# Mutating a nanobody against a DUF192 domain-containing protein

We started from a 124-residue nanobody, modelled against a DUF192 domain-containing protein from Actinomycetota.

Target: MPWLLLEEKVLSSIEIGSNKSFVGQSIHSEGESEETQLVMSTKLIHTFGKVESMDFVFLDESFKILEIKTLAPSRIRFSPLKTKSIVKTNEGNALRWGVQADDILEIRS

Starting nanobody: QVQLQESGGGLVQAGESLRLSCAASGGTINDYAMGWFRQAPGKEREFVASIRAGSDRTYAMDFVKGRFTISRDNSKNTLYLQMNSLKPEDTAVYYCAAGGPYRGLRSVEEVEYWGQGTQVTVSS

Folding the sequences together gives this model.
Amino acid sequence: MPWLLLEEKVLSSIEIGSNKSFVGQSIHSEGESEETQLVMSTKLIHTFGKVESMDFVFLDESFKILEIKTLAPSRIRFSPLKTKSIVKTNEGNALRWGVQADDILEIRS
Amino acid sequence: QVQLQESGGGLVQAGESLRLSCAASGGTINDYAMGWFRQAPGKEREFVASIRAGSDRTYAMDFVKGRFTISRDNSKNTLYLQMNSLKPEDTAVYYCAAGGPYRGLRSVEEVEYWGQGTQVTVSS
């Protein structure tokens, strides 16, 4: 089971998402019940089909945090330039993790 | 709108300690990066120390490291600065500051809300 770390501290378990659609997370990934997912970057992110706000942590190729956004349900936004991957999670998790822009994350299998 | 009110400043002798408080209203301080800045007469406002939103991770400038400790009490919605081993060069108006949760709070450009300031005077 992969997990997400900051400076050797485990932040969460994390599922590697397989959906790479233009509109982001797809609810048709029903077998993926993990609260926190890593997905490949898309030009747009969205929260259609969600009933709660979501946290999005945008990462560059070195897993450095570019930006963190929280989106209310039924919203769409552009991903920041240079984004290579995105951590998607429930609202409040990014705050609890204490992450900030320029932090470098790690995925450990 | 977040409103910040500092207290605890005053006149002390070199080597003494002082604890500053910053009471917040209109928002929950745990949702913000919180920090302290100071401004001596005739100088620009400078960063002193900060604490991250949602965690106890802190950062302090080298000129106060080991002497000043920033902390937060979420139940009282209050930020603190414990100032030990005070020196005359610590004399300044100290400002409480709040900024976005996910950007660092280490420069005046990152501050969204300022307090009114509290005077700290350290005599030799």
């Amino acid at each position: 089971m992969p997990w997400l770390l900051l400076e050797e501290k485990v932040l969460s378990s994390i599922e590697i998402g397989s959906n790479k659609s233009f509109v982001g997370q797809s609810i048709h990934s029903e077998g993926e019940s993990e609260e926190t997912q890593l997905v490949m970057s898309t030009k747009l992110i969205h929260t259609f089909g969600k009933v709660e706000s979501m946290d999005f942590v945008f990462l560059d190729e070195s897993f450095k945090i570019l930006e963190i956004k929280t989106l209310a349900p039924s919203r769409i936004r552009f991903s920041p330039l240079k984004t290579k991957s995105i951590v998607k999670t429930n609202e409040g998790n990014a705050l609890r993790w204490g992450v900030q822009a320029d932090d470098i994350l790690e995925i450990r299998s | 709108q977040v409103q910040l009110q500092e207290s605890g400043g005053g006149l002390v002798q070199a080597g003494e300690s002082l604890r500053l408080s910053c009471a917040a209203s209109g928002g929950t301080i745990n949702d913000y990066a919180m920090g302290w800045f100071r401004q001596a007469p005739g100088k620009e406002r400078e960063f002193v120390a900060s604490i991250r939103a949602g965690s106890d991770r802190t950062y302090a400038m080298d000129f106060v490291k080991g002497r000043f400790t920033i902390s937060r009490d979420n139940s009282k919605n209050t930020l603190y600065l414990q100032m030990n081993s005070l020196k005359p060069e610590d004399t300044a108006v100290y400002y409480c500051a709040a900024g976005g949760p996910y950007r660092g709070l280490r420069s005046v450009e990152e501050v969204e809300y300022w307090g009114q300031g509290t005077q700290v005077t350290v005599s030799s």

Residues are numbered sequentially along each chain, not by an antibody scheme. In CDR2, the binder's Arg52 formed a salt bridge with target Asp103 and hydrogen bonds with Gln100 and the backbone of Gly98. In CDR3, the binder's Tyr102 rested against target Ile68 and Ala94, while its backbone hydrogen-bonded to that of target Ala101.

All structures and binding outcomes here came from computation, and none was measured. Each trial mutated the best design so far, the parent, and was compared with it.

## Trial 1: Y102F

Y102F left predicted binding unchanged, and the parent stayed. Phenylalanine kept the tyrosine's contacts with target Ile68, Ala94 and Ala101, and also reached Leu95. The hydroxyl therefore seemed dispensable on this nonpolar patch.

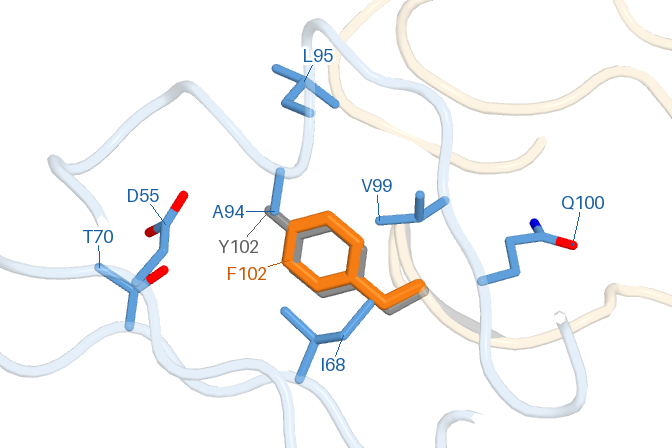
Y102F near target Ile68, Ala94 and Leu95, with the old side chain gray, the new one orange and target residues blue. These views use one predicted model apiece and draw its polar contacts as dashes; the text goes by what most predictions agree on, which may be fewer bonds.

## Trial 2: Y102F+G104L

Y102F+G104L was predicted to weaken binding severely and was dropped. The variant could not be placed reliably on the target. Since Y102F alone had been tolerated, suspicion fell on the leucine. The binder's Gly104 had only grazed target Gln100, and a bulky replacement may have crowded the site or distorted CDR3.

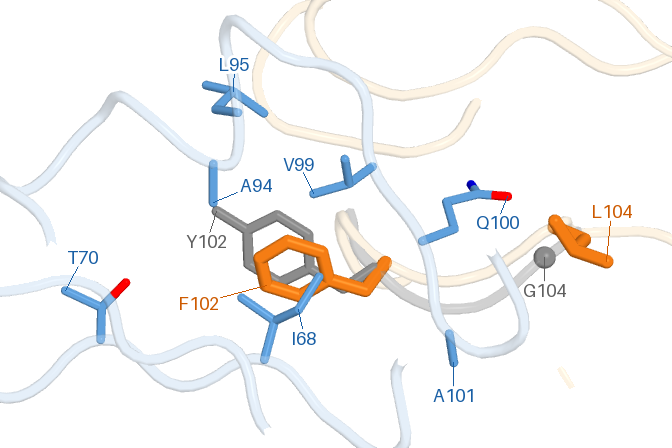
Y102F+G104L overlaid on the parent's pose, near target Ile68, Ala94 and Gln100.

## Trial 3: D31R+A53P

D31R+A53P ranked about level with the parent, which was retained. The binder's Asp31 in CDR1 and Ala53 in CDR2 had both just brushed target Leu95. Their replacements settled against it, as did the binder's Pro101, yet the extra contact brought no predicted gain.

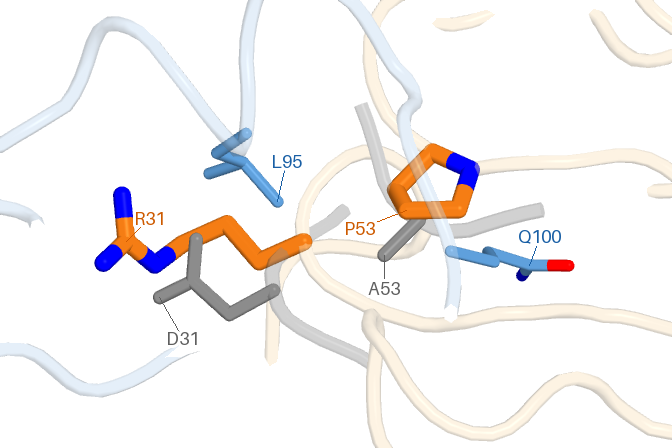
D31R+A53P beside target Leu95 and Gln100.

## Trial 4: G104P

With G104P, predicted affinity increased, and the variant became the parent. Where glycine had made only glancing contact with target Gln100, the proline ring lay against it. Proline also restricts the backbone, so it may have held CDR3 in a suitable shape while adding less bulk than leucine.

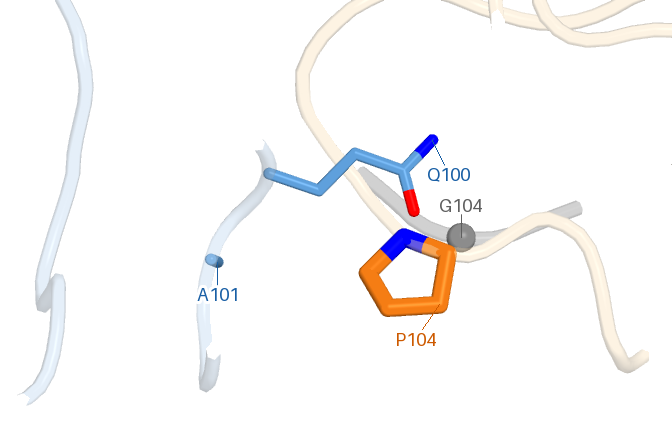
G104P beside target Gln100 and Ala101.

## Trial 5: A53L

A53L sharply reduced predicted binding and was discarded. The binder's Ala53 had sat at the edge of target Leu95 and Gly98, but with leucine no dependable binding arrangement emerged. Compact proline had been accommodated here alongside D31R, which suggested too little room for a longer, branched side chain.

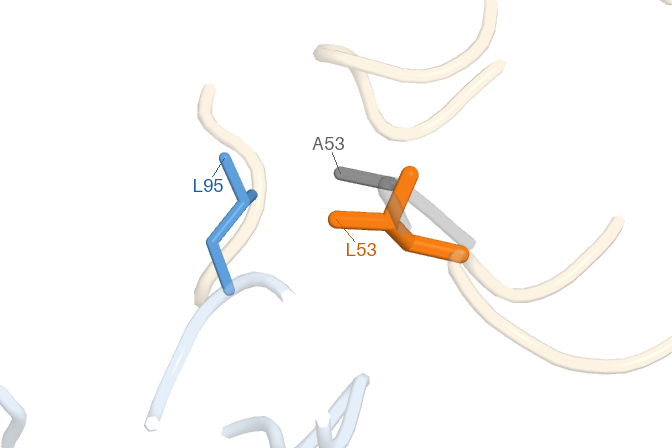
A53L next to target Leu95.

## Trial 6: R57K+R103G

R57K+R103G ranked far lower than the parent and was set aside. In CDR2, Lys57 preserved the arginine's salt bridge with target Glu7, and in CDR3, Gly103 preserved a backbone hydrogen bond to target Gln100. The losses were next door, where the binder's Pro101 gave up its backbone hydrogen bond to Gln100 and Pro104 its packing there. Glycine may have loosened the loop, although neither mutation was tested alone.

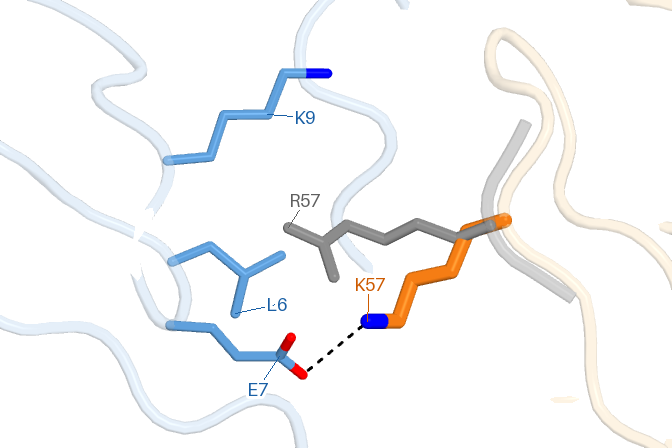
R57K near target Leu6, Glu7 and Lys9.

## Trial 7: R52N

R52N was predicted to impair binding, so the parent stood. Asparagine still hydrogen-bonded to the backbone of target Gly98 and gained a hydrogen bond to Gln100 that Arg52 lacked in this parent. Being neutral, however, it lost the salt bridge with target Asp103. The binder's Arg57 picked up both Asp103 and the Gly98 backbone, apparently without making up the difference.

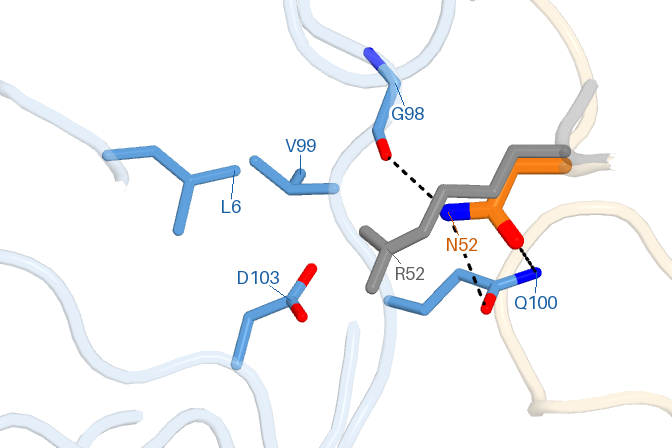
R52N among target Gly98, Gln100 and Asp103.

## Trial 8: R52T

After R52T, predicted affinity was essentially unchanged, and the mutation was not kept. Threonine retained only the packing against target Gln100. The binder's Arg57 again took over Gly98 and Asp103, while its Pro101 lost a hydrogen bond to Gln100. Arg52 was thus replaceable in this parent, but the contacts did not explain why threonine fared better than asparagine.

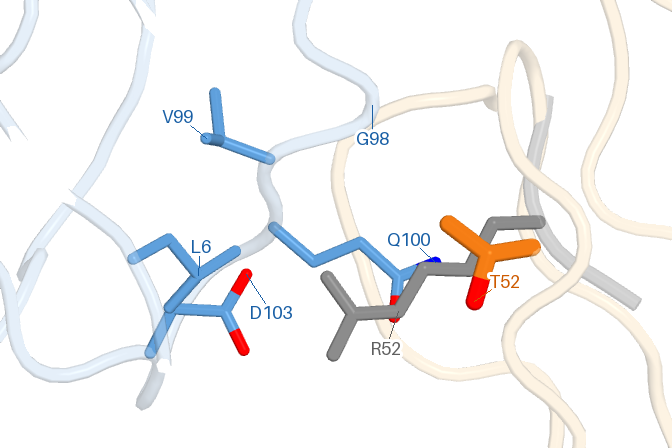
R52T with target Gly98, Gln100 and Asp103.

## Trial 9: R52G+G54T

For R52G+G54T, predicted affinity decreased, and the parent remained. Gly52 scarcely reached target Gln100. Thr54, replacing a glycine that had skimmed target Leu95 and Arg96, leaned on Leu95 and hydrogen-bonded to its backbone. The binder's Asp31 also closed in on Leu95.

Meanwhile, the binder's Arg57 left target Glu7 for Gly98 and Asp103, and its Pro101 and Arg103 both lost their backbone hydrogen bonds to Gln100. Gains around Leu95 seemingly could not offset these losses.

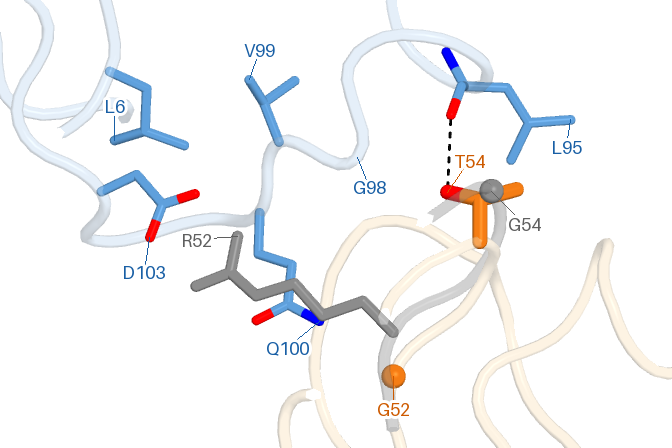
R52G+G54T near target Leu95, Gly98, Gln100 and Asp103.

## Trial 10: D31I+A33N

D31I+A33N reduced predicted binding and went no further. Both CDR1 positions made closer contact than before, with Ile31 against target Leu95 and Asn33 hydrogen-bonded to target Gln100. But the backbone hydrogen bonds from the binder's Pro101 and Arg103 to Gln100 disappeared. Asparagine may have competed with CDR3 for that glutamine, though the pairing left this uncertain.

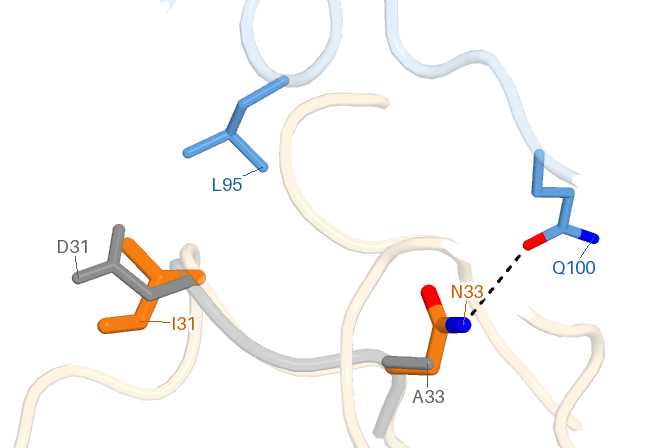
D31I+A33N facing target Leu95 and Gln100.

## Trial 11: R57N+Y102I

R57N+Y102I was predicted to impair binding greatly and was rejected. No credible pose remained to inspect. The pair removed both the positive charge that had met target Glu7 and the ring that had covered target Ile68 and Ala94. Either loss could have been responsible.

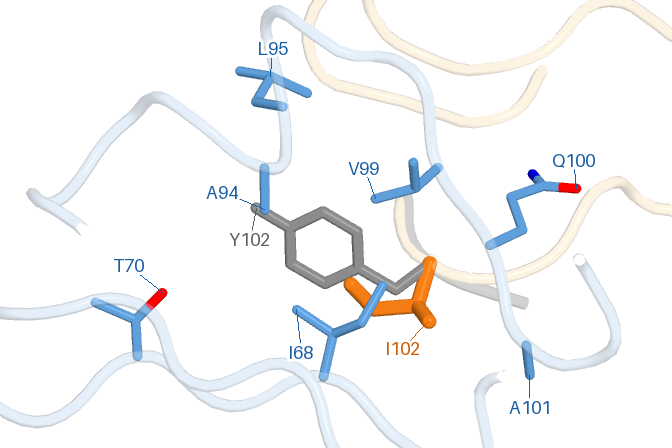
Y102I overlaid on the parent's pose, near target Ile68, Ala94 and Leu95.

## Trial 12: Y102K

Y102K ranked much lower, leaving the parent in place. The variant had no well-defined position on the target. Lysine put a flexible, charged chain where a flat ring had met target Ile68 and Ala94. Taken with the tolerance for phenylalanine, this suggested that the patch favored an aromatic side chain.

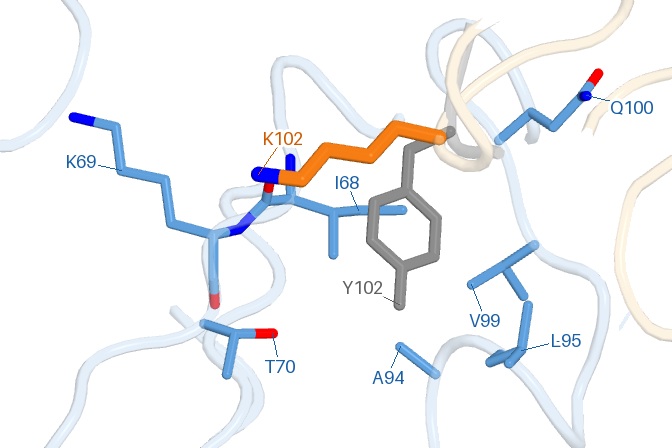
Y102K superimposed on the parent's pose, near target Ile68, Lys69 and Ala94.

## Trial 13: D31M+P104F

Predicted affinity decreased steeply with D31M+P104F, which was not carried forward. Its placement was too uncertain to read contacts from. Methionine replaced an aspartate at the fringe of target Leu95, and phenylalanine replaced the proline against target Gln100. The result echoed the earlier leucine at binder position 104, pointing to bulk there without excluding an effect of Met31.

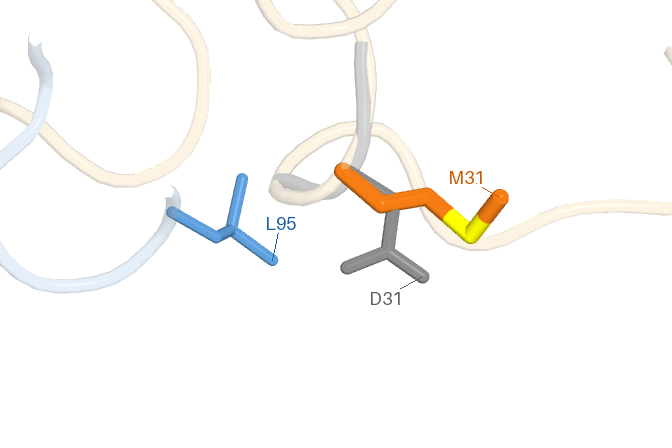
D31M overlaid on the parent's pose, beside target Leu95.

## Trial 14: D31F+S55A

D31F+S55A improved predicted binding, and both mutations joined G104P in the new parent. The binder's Phe31 lay against target Leu95, a hydrophobic neighbor that aspartate had hardly reached. In CDR2, Ala55 only skimmed target Gly98, just as serine had. The new packing was the visible change, but this trial could not assign the gain to either mutation.

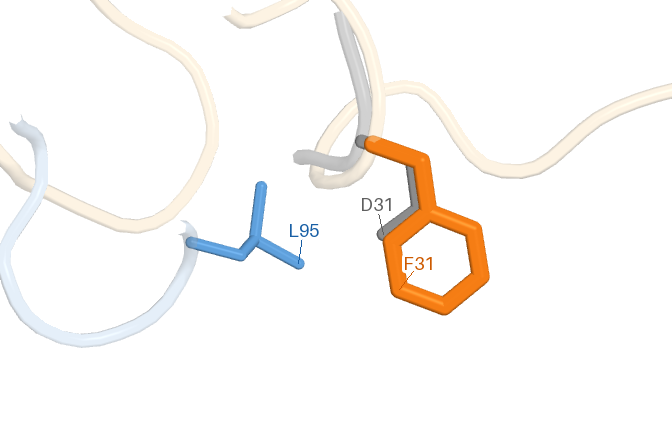
D31F beside target Leu95.

## Trial 15: F31N

F31N made no appreciable difference to predicted binding, and the parent kept Phe31. Asparagine fell back to a marginal contact with target Leu95, so the ring's packing was evidently not essential. The preceding gain may instead have come from S55A, from removing the binder's Asp31 charge, or from both.

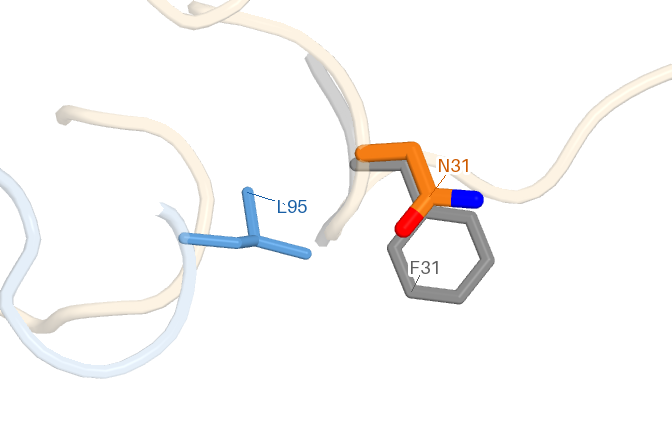
F31N next to target Leu95.

## Trial 16: E112D

With E112D, predicted affinity held steady, and the parent was retained. This CDR3 position had no lasting contact with the target as either glutamate or aspartate. Shortening the side chain while keeping its charge presumably gave the interface little to respond to.

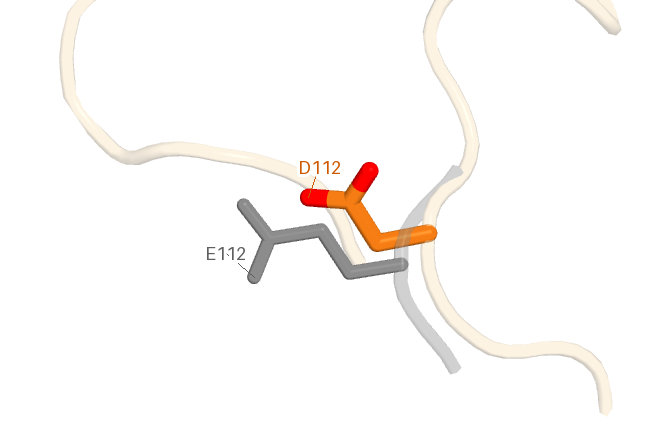
E112D, with no target residue near enough to be drawn.

## Trial 17: F31N+E112D

F31N+E112D ranked alongside the parent and did not replace it. The binder's Asn31 again gave up close packing with target Leu95, and Asp112 made no stable target contact. Two individually neutral mutations stayed neutral together.

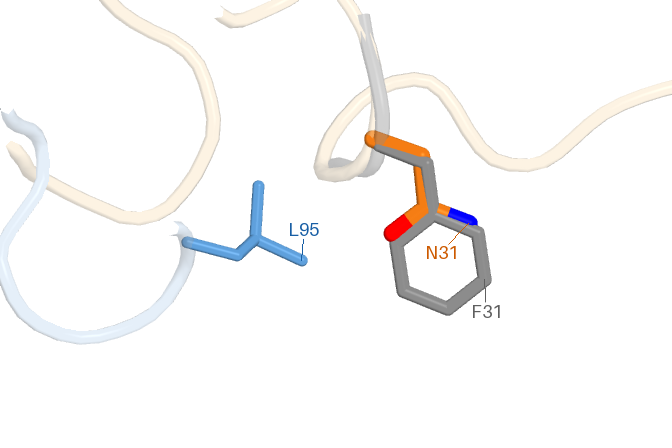
F31N near target Leu95.

## Trial 18: R52N

R52N, now in the parent carrying D31F+S55A, was predicted to weaken binding substantially and was discarded. Arg52 had engaged target Gly98, Gln100 and Asp103, whereas asparagine merely brushed the first two. The binder's Tyr59 gained a hydrogen bond to Gln100, and its Arg57 again reached Gly98 and Asp103, this time abandoning Glu7. That sacrifice, together with the asparagine's missing hydrogen bonds, may explain why the penalty exceeded that in trial 7.

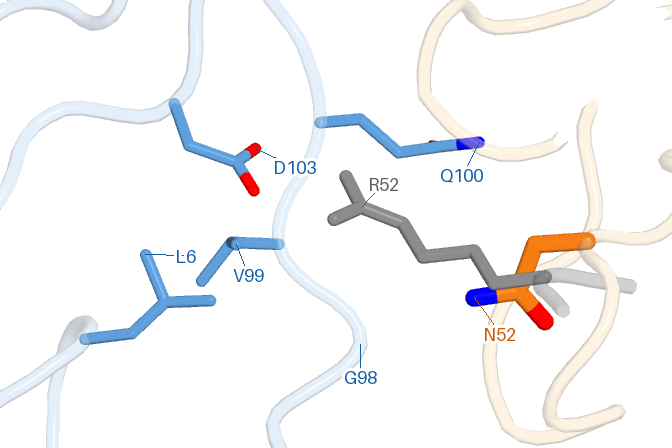
R52N near target Gly98, Gln100 and Asp103.

## The resulting design and the target's preferences

The best design overall carried D31F+S55A+G104P. It ranked far higher than the starting nanobody in predicted binding, although confidence in its modelled interface was only moderate.

Final nanobody: QVQLQESGGGLVQAGESLRLSCAASGGTINFYAMGWFRQAPGKEREFVASIRAGADRTYAMDFVKGRFTISRDNSKNTLYLQMNSLKPEDTAVYYCAAGGPYRPLRSVEEVEYWGQGTQVTVSS

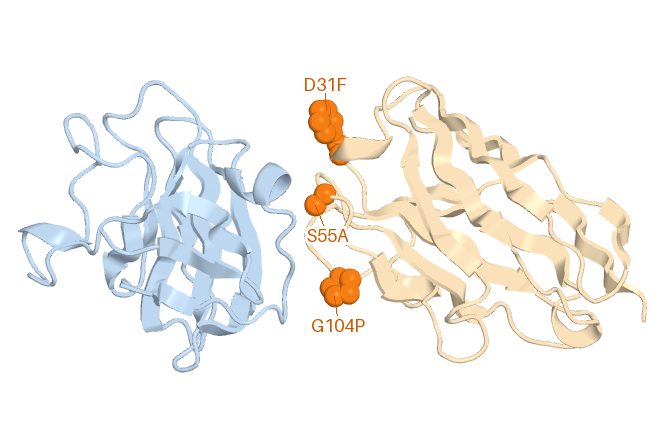
The whole final complex, with the target pale blue, the binder pale orange and side chains that differ from the start as orange spheres.

The predictions favored a CDR3 fitted closely to the target loop around Gln100. The binder's Pro101 and Arg103 held that glutamine through backbone hydrogen bonds, and a compact, rigid proline at position 104 rested against it. At binder position 102 they favored an aromatic ring, tyrosine or phenylalanine, over target Ile68 and Ala94.

In CDR2, they favored positive charges facing the target's acidic residues, with Arg52 at Asp103 and Arg57 at Glu7, although threonine was tolerated at 52 in one parent. Small residues suited binder positions 53 and 55, with the benefit of Ala55 never isolated. Position 31 accepted either phenylalanine or asparagine, and extra contact with target Leu95 did not reliably help.

What the predictions disfavored was leucine at binder position 53, asparagine at 52, lysine at 102 and probably any bulky residue at 104. They also argued against gaining a new contact at the cost of several of CDR3's existing ones with target Gln100.